# Designing an antibody Fv against VPS28-1

The target is vacuolar protein sorting-associated protein 28 homolog 1 (VPS28-1) from Arabidopsis thaliana.

Target sequence: MEVKLWNDKREREMYENFAELYAIIKATEKLEKAYIRDLISPSEYETECQKLIVHFKTLSASLKDMVPNIERFAETYKMDCSAAVYRLVTSGVPATVEHRAAASASTSSSASVVAECVQNFITSMDSLKLNMVAVDQVYPLLSDLSASLNKLSILPPDFEGKIKMKEWLLRLSKMGASDELTEQQARQLHFDLESSYNSFMAALPNAGN

Starting design, numbered sequentially along each chain: VH: QVQLVQSGAEVKKPGASVKVSCKASGYTFTRYGINWVRQAPGQGLEWMGWISAYNGYTDYAQKVQGRVTMTADTSTSTAYMDLRSLRSDDTAVYYCARDRGFLPYYGMDVWGQGTTVTVSS VL: DIVMTQTPLSLSVTPGQPASISCKSSQSLLHSDGKTYLYWYLQKPGQPPQLLIYEVSNRFSGVPDRFSGSGSGTDFTLKISRVEAEDVGIYYCMQSIKLPLTFGQGTKVEIK

Predicted complex (target, then binder):
Amino acid sequence: MEVKLWNDKREREMYENFAELYAIIKATEKLEKAYIRDLISPSEYETECQKLIVHFKTLSASLKDMVPNIERFAETYKMDCSAAVYRLVTSGVPATVEHRAAASASTSSSASVVAECVQNFITSMDSLKLNMVAVDQVYPLLSDLSASLNKLSILPPDFEGKIKMKEWLLRLSKMGASDELTEQQARQLHFDLESSYNSFMAALPNAGN
Amino acid sequence: QVQLVQSGAEVKKPGASVKVSCKASGYTFTRYGINWVRQAPGQGLEWMGWISAYNGYTDYAQKVQGRVTMTADTSTSTAYMDLRSLRSDDTAVYYCARDRGFLPYYGMDVWGQGTTVTVSS
Amino acid sequence: DIVMTQTPLSLSVTPGQPASISCKSSQSLLHSDGKTYLYWYLQKPGQPPQLLIYEVSNRFSGVPDRFSGSGSGTDFTLKISRVEAEDVGIYYCMQSIKLPLTFGQGTKVEIK
């Protein structure tokens, strides 16, 4: 069986992803500083920080082989972005979420797991928008999403997202690592992720945060 | 099959410039960084700098900052090191070396054959 | 800049006998990512350097198993369990915990 090579397309997309990684780290640093200086409301901060964290996770996963350590990336380019590196790499959640978890120590694992699920959903959907459609790019994202959904006990065992992601992982496991999803498969996966994300959000307790 | 082939020996006068080339083959040029390392006669190894073959970003050793320019041409898979305002203590063998990683931290697994640069009046 | 200090600077070894080279750094080479950024190179006479050991103890492809690296923090050792004629040359340690990359002075290994 012959596999069609898409080297030029994948190479172009990875170059674009490097520039976006730099921009995300810089934007996160500015957002963290604005929050500390009370220049942005906690609500606006949390929303924007969550978006940056999810986009970061998508980009860092696609660049994992070339940039296995984001701190080294930031050091090499002399970014002076220590708050961003802590937020994106060490913490993985907005400062507001981290503060609430610390104040409510007994519930921190549940909040962290919900944030992980949200991040993995949006990371997976955004990776498809970035045209990351190779099996070796998609499989780890869906595997992480599936694992995070399984950690969250408030979801029923037959939750739509668990079932659909398991089916996709099975399909991907039968393909070669360099194979790409067809355009139709990518659209279907994106639809399945969106449907599952909406169901996930609807299944969450009405916590008001 | 992975190899780096450097340009030939150069003899220069003080104040001149030298440009050493490093042609890469057998691998995806933009995936790995290129270090430049020199060795004066009878001396140890001295790192001069690094260039990203992906986007041309560079980091130079302080000792040569301001006199060196490193470039990469992805269309020919060739890295260049241009050293200006040469002095007699720039006499050395100049090596290009591929880093095992995209960033310059993972060890230099492939080395060019070296380019002897002699600076004498 | 991180100073790398090798001892001894010269080593004369009877064929088949072990050799040991020490490398000490002026700062810890352990990064927050859990890796220790210490490398060993061999420069045989008339040749460019070649990578022997990466990240303290991992033998690079094609390197015989008589070469082993060990150490942590600031103290590192390269051992050759049984020196052969092809092992002659100058051995360098190198750090990459931060730029600029810096090498030890080199240890010349000769056969008696």

All structures and binding effects here are computed, and none has been tested experimentally.

Step 1. Changing N to V at heavy-chain position 55 is probably harmful to predicted binding. N55, in CDR-H2, hydrogen-bonds to the target's Y77. Valine's side chain cannot make that bond, which may explain why the variant has no reliably modeled complex. The starting design stays.

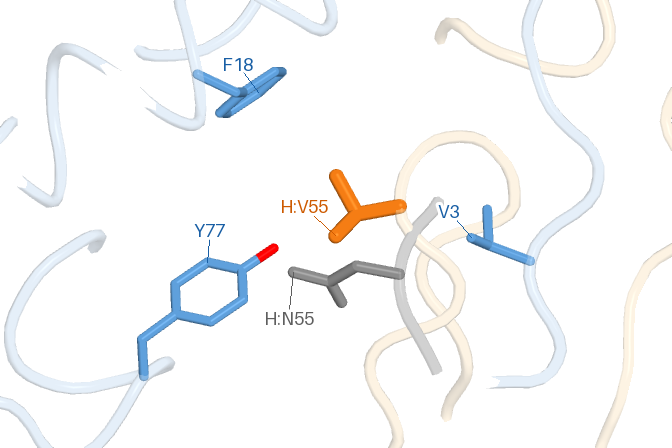
Heavy-chain N to V at position 55 with target V3, F18 and Y77, showing the old side chain in gray, the new in orange and target residues in blue. In every panel, a dashed line is a polar contact in that particular model; some don't hold up in repeat predictions, and the text doesn't count them.

Step 2. Substituting N to Q at heavy-chain position 55 is predicted to outperform the starting design. Q55 keeps the hydrogen bond to target Y77 and also rests against that residue. The extra methylene plausibly adds contact while preserving the amide. Q55 is carried forward.

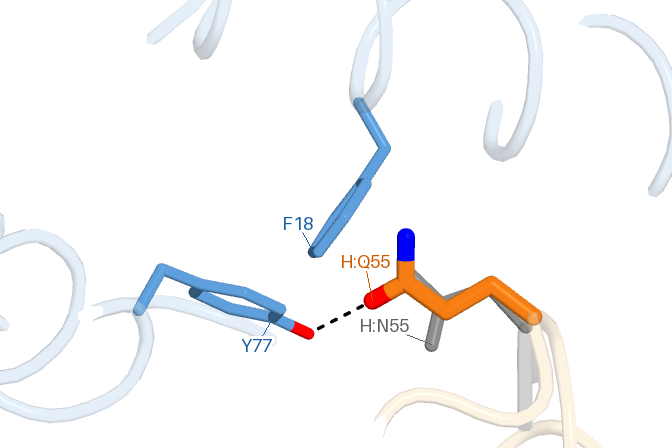
Heavy-chain N to Q at position 55, with target F18 and Y77.

Step 3. The variant with Y to I at both heavy-chain position 57 and light-chain position 37 is a far weaker predicted binder than the best design so far. Heavy-chain Y57 lies against target Y77, while light-chain Y37 only grazes target R72. With the isoleucines, the antibody's placement becomes uncertain. Lost aromatic packing at 57 is a possible cause, but neither substitution is tested alone. Both are dropped.

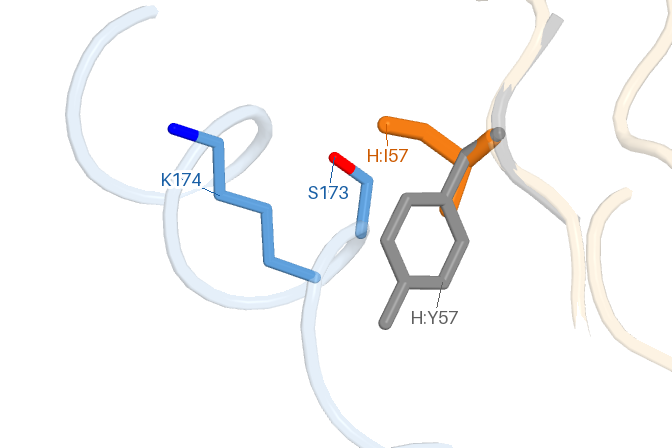
Heavy-chain Y to I at position 57, with target S173 and K174 and the old binder overlaid on the new pose.

Step 4. With Q to E at heavy-chain position 55 and Y to W at 57, the binder is expected to underperform the best design so far. Both residues keep their contacts with target Y77, and W57 adds a hydrogen bond to the backbone of target T76. These contacts do not explain the decline. The pair is discarded.

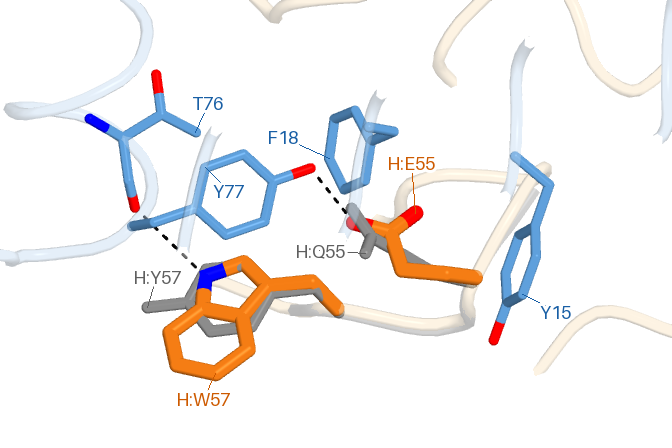
Heavy-chain Q to E at position 55 and Y to W at 57, overlaid on the new pose with target T76 and Y77.

Step 5. Heavy-chain T to W at position 28, R to E at 31 and F to I at 102, versus the best design so far: far weaker predicted binding. Beforehand, T28 skims target E11, R31 contacts target M14 and M66, and F102 sits against target F18 and M66. Afterward, no dependable arrangement emerges. Added bulk, reversed charge or the loss of a ring from a hydrophobic patch could each be responsible. None is kept.

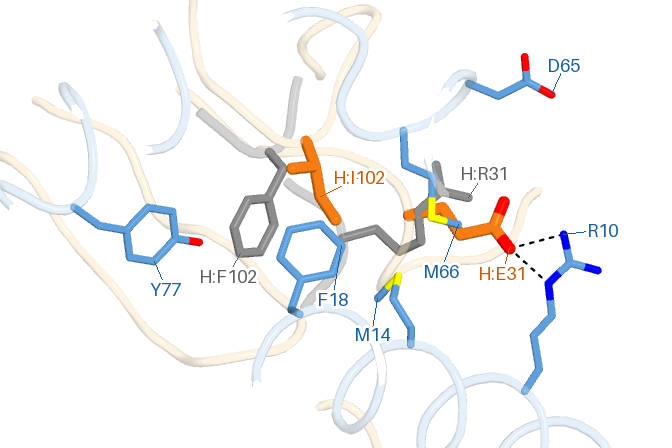
Heavy-chain F to I at position 102 and R to E at 31, with target M14, F18 and M66.

Step 6. For predicted binding, heavy-chain Y to L at position 54 with Q to Y at 55 is essentially inconsequential. L54 loses tyrosine's hydrogen bond to the target's Y15 backbone but packs against M14 as well as Y15 and F18. Y55 trades the hydrogen bond to target Y77 for bonds to the backbone of Y15 and A19, while heavy-chain S52 now bonds to Y77. Gains and losses may cancel, and the step 2 design stays.

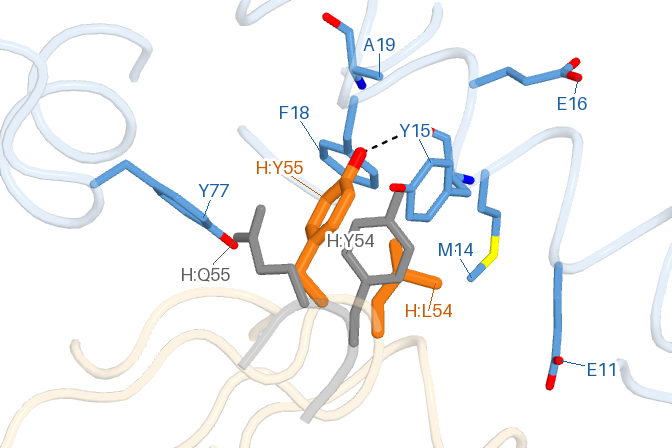
Heavy-chain Y to L at position 54 and Q to Y at 55, with target M14, Y15, F18, A19 and Y77.

Step 7. The heavy-chain set T to K at position 30, Y to I at 54 and Q to E at 55 is predicted to outperform the best design so far. Where T30 hydrogen-bonds to target Y15, the longer, positive K30 forms a salt bridge with target E11 and touches M14. I54 gives up the backbone hydrogen bond but covers the target's hydrophobic M14, Y15 and F18. E55 retains its contacts with target Y77 and adds Y15. The salt bridge is an appealing explanation, though its contribution is not isolated. All three are carried forward.

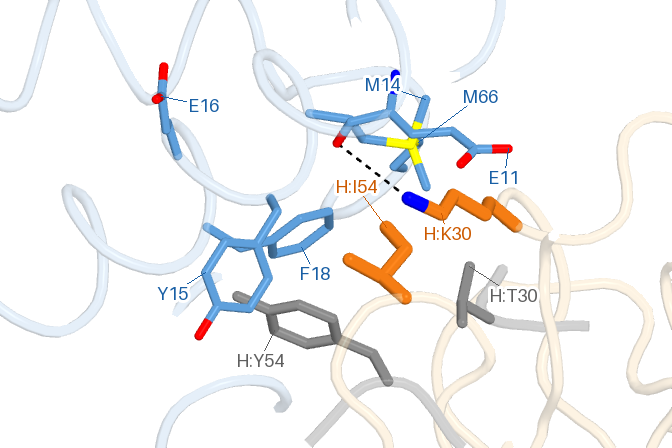
Heavy-chain Y to I at position 54 and T to K at 30, with target E11, M14, Y15 and F18.

Step 8. The variant with heavy-chain I to L at position 54 and G to K at 56, plus light-chain N to D at 58, is about level with the best design so far in predicted binding. L54 keeps target Y15 and F18 but loses M14. Positions 56 and 58 have no consistent target contact before or after, perhaps explaining why new charges are tolerated. The step 7 design stays.

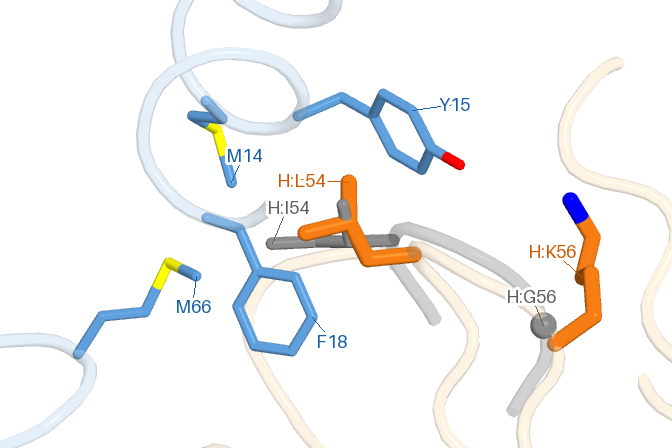
Heavy-chain I to L at position 54 and G to K at 56, with target M14, Y15 and F18.

Step 9. With heavy-chain K to R at position 30 and I to L at 54, the binder is expected to outbind the best design so far. R30 keeps the salt bridge to target E11 but no longer touches M14, while L54 covers the same three residues as I54. Heavy-chain R31 gains a hydrogen bond to the target's D65 backbone. Arginine's broader charged group and leucine's different branching may refine the fit together. Both are carried forward.

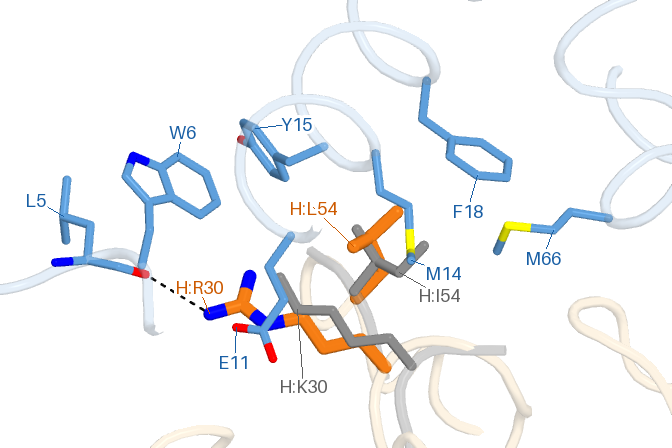
Heavy-chain K to R at position 30 and I to L at 54, with target E11, M14, Y15 and F18.

Step 10. Heavy-chain L to M at position 54, with light-chain H to E at 31 and I to D at 97, versus the best design so far: roughly equivalent predicted binding. Flexible M54 adds target M66 to leucine's contacts. Light-chain E31 largely loses histidine's packing against target R72, while D97 keeps its bond to R72, presumably because that bond uses the backbone. Light-chain S32 and S96 lose hydrogen bonds, possibly offsetting the heavy-chain gains. The set is not adopted.

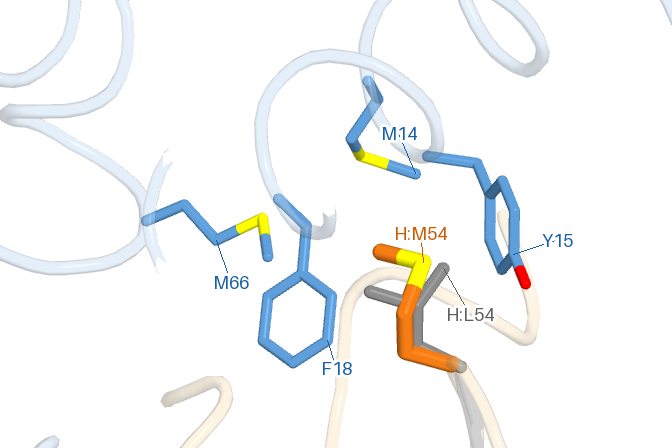
Heavy-chain L to M at position 54, overlaid on the new pose with target M14, Y15, F18 and M66.

Step 11. The heavy-chain pair T to P at position 28 and R to K at 30 is predicted to roughly match the best design so far. Position 28 makes no lasting contact either way. K30 preserves the salt bridge to target E11, suggesting that either positive residue can serve. Heavy-chain R31 loses its bond to target D65, so that bond seems dispensable. The step 9 design stays.

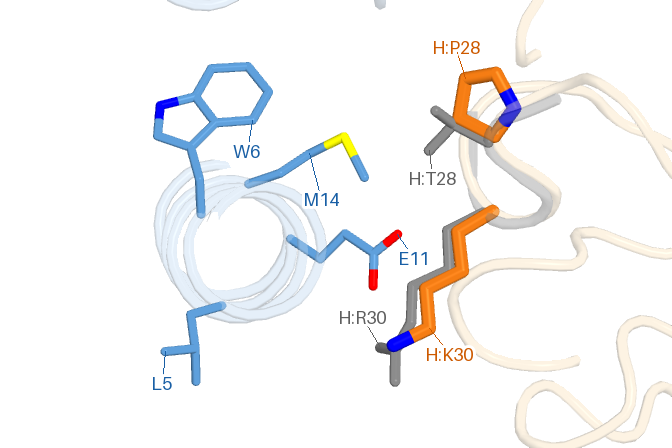
Heavy-chain R to K at position 30 and T to P at 28, with target E11 and M14.

Step 12. The variant with heavy-chain R to H at position 30 and L to N at 103 is a far weaker predicted binder than the best design so far. R30's salt bridge to target E11 disappears, as does L103's packing against target R72, F73 and T76. The antibody docks differently, with H30 at target S143, D144 and A147, and N103 at target S173 and M175. Removing a charged and a hydrophobic contact together may undermine the original site. Both substitutions are dropped.

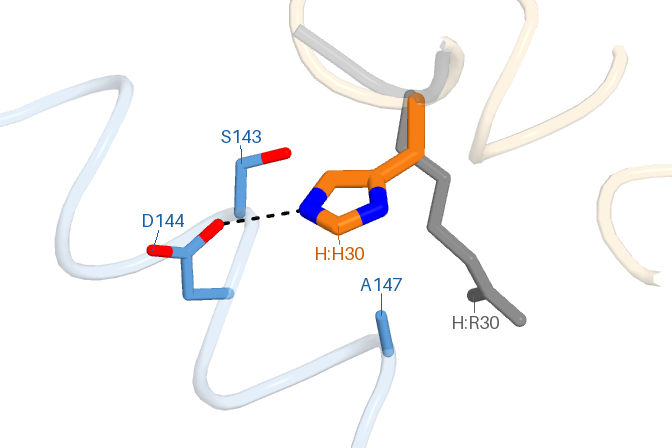
Heavy-chain R to H at position 30, overlaid on the new pose with target S143, D144 and A147.

Step 13. With heavy-chain R to K at position 30 and G to K at 101, the binder is expected to fall far below the best design so far. R30 pairs with target E11 and G101 has no stable contact, but the variant cannot be placed reliably. Because K30 is tolerated in steps 7 and 11, suspicion falls on K101. Glycine may allow a CDR-H3 shape that a long, charged side chain disrupts. Neither is kept.

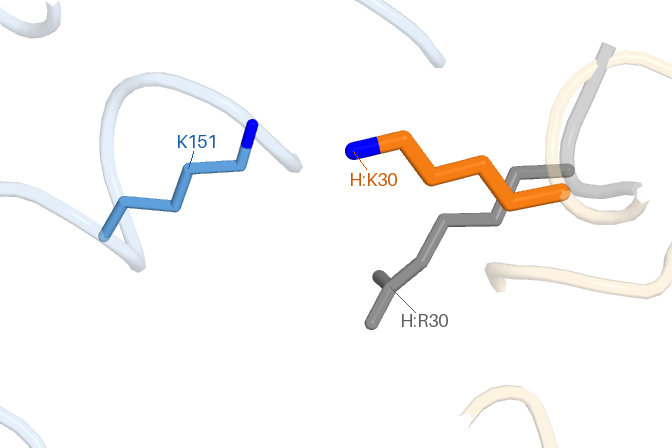
Heavy-chain R to K at position 30, overlaid on the new pose with target K151.

Step 14. Heavy-chain R to T at position 31, versus the best design so far: about equal in predicted binding. T31 loses the bond to the target's D65 backbone, keeps M66 and gains M14. Heavy-chain R30 loses its salt bridge to target E11 and approaches the like-charged R10, while heavy-chain T74 hydrogen-bonds to E11. The new contacts may compensate. R31 stays.

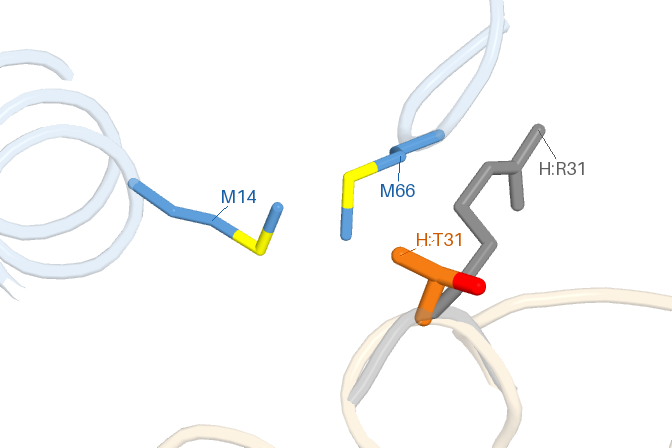
Heavy-chain R to T at position 31, overlaid on the new pose with target M14 and M66.

The overall best design comes from step 9 and differs from the start by heavy-chain T to R at position 30, Y to L at 54 and N to E at 55. It is predicted to bind far better than the start, with moderate confidence in the modeled interface.

Final sequence: VH: QVQLVQSGAEVKKPGASVKVSCKASGYTFRRYGINWVRQAPGQGLEWMGWISALEGYTDYAQKVQGRVTMTADTSTSTAYMDLRSLRSDDTAVYYCARDRGFLPYYGMDVWGQGTTVTVSS VL: DIVMTQTPLSLSVTPGQPASISCKSSQSLLHSDGKTYLYWYLQKPGQPPQLLIYEVSNRFSGVPDRFSGSGSGTDFTLKISRVEAEDVGIYYCMQSIKLPLTFGQGTKVEIK

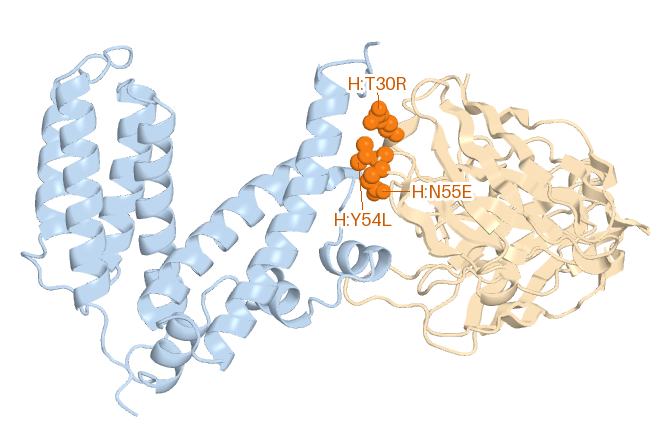
The final complex, with the target in pale blue, the binder in pale orange and side chains that differ from the start as orange spheres.

Against VPS28-1, the predictions favor a heavy chain with R or K at position 30 near target E11, a hydrophobic residue such as L at 54 against target M14, Y15 and F18, and a hydrogen-bonding residue such as E or Q at 55 beside target Y77. The favored design also retains aromatic heavy-chain Y57 against target Y77, aromatic F102 against target F18 and M66, and hydrophobic L103 against target R72, F73 and T76. Heavy-chain W50 and Y105 at target T76, and D59 paired with target K78, contribute contacts but are never varied. The light-chain contacts with target E71 and R72 appear more forgiving.

The predictions argue against lysine at heavy-chain position 101 and probably valine at 55. They also suggest caution about removing the heavy-chain rings at 57 and 102 or making 103 polar, although each of those substitutions is seen only in combination with others.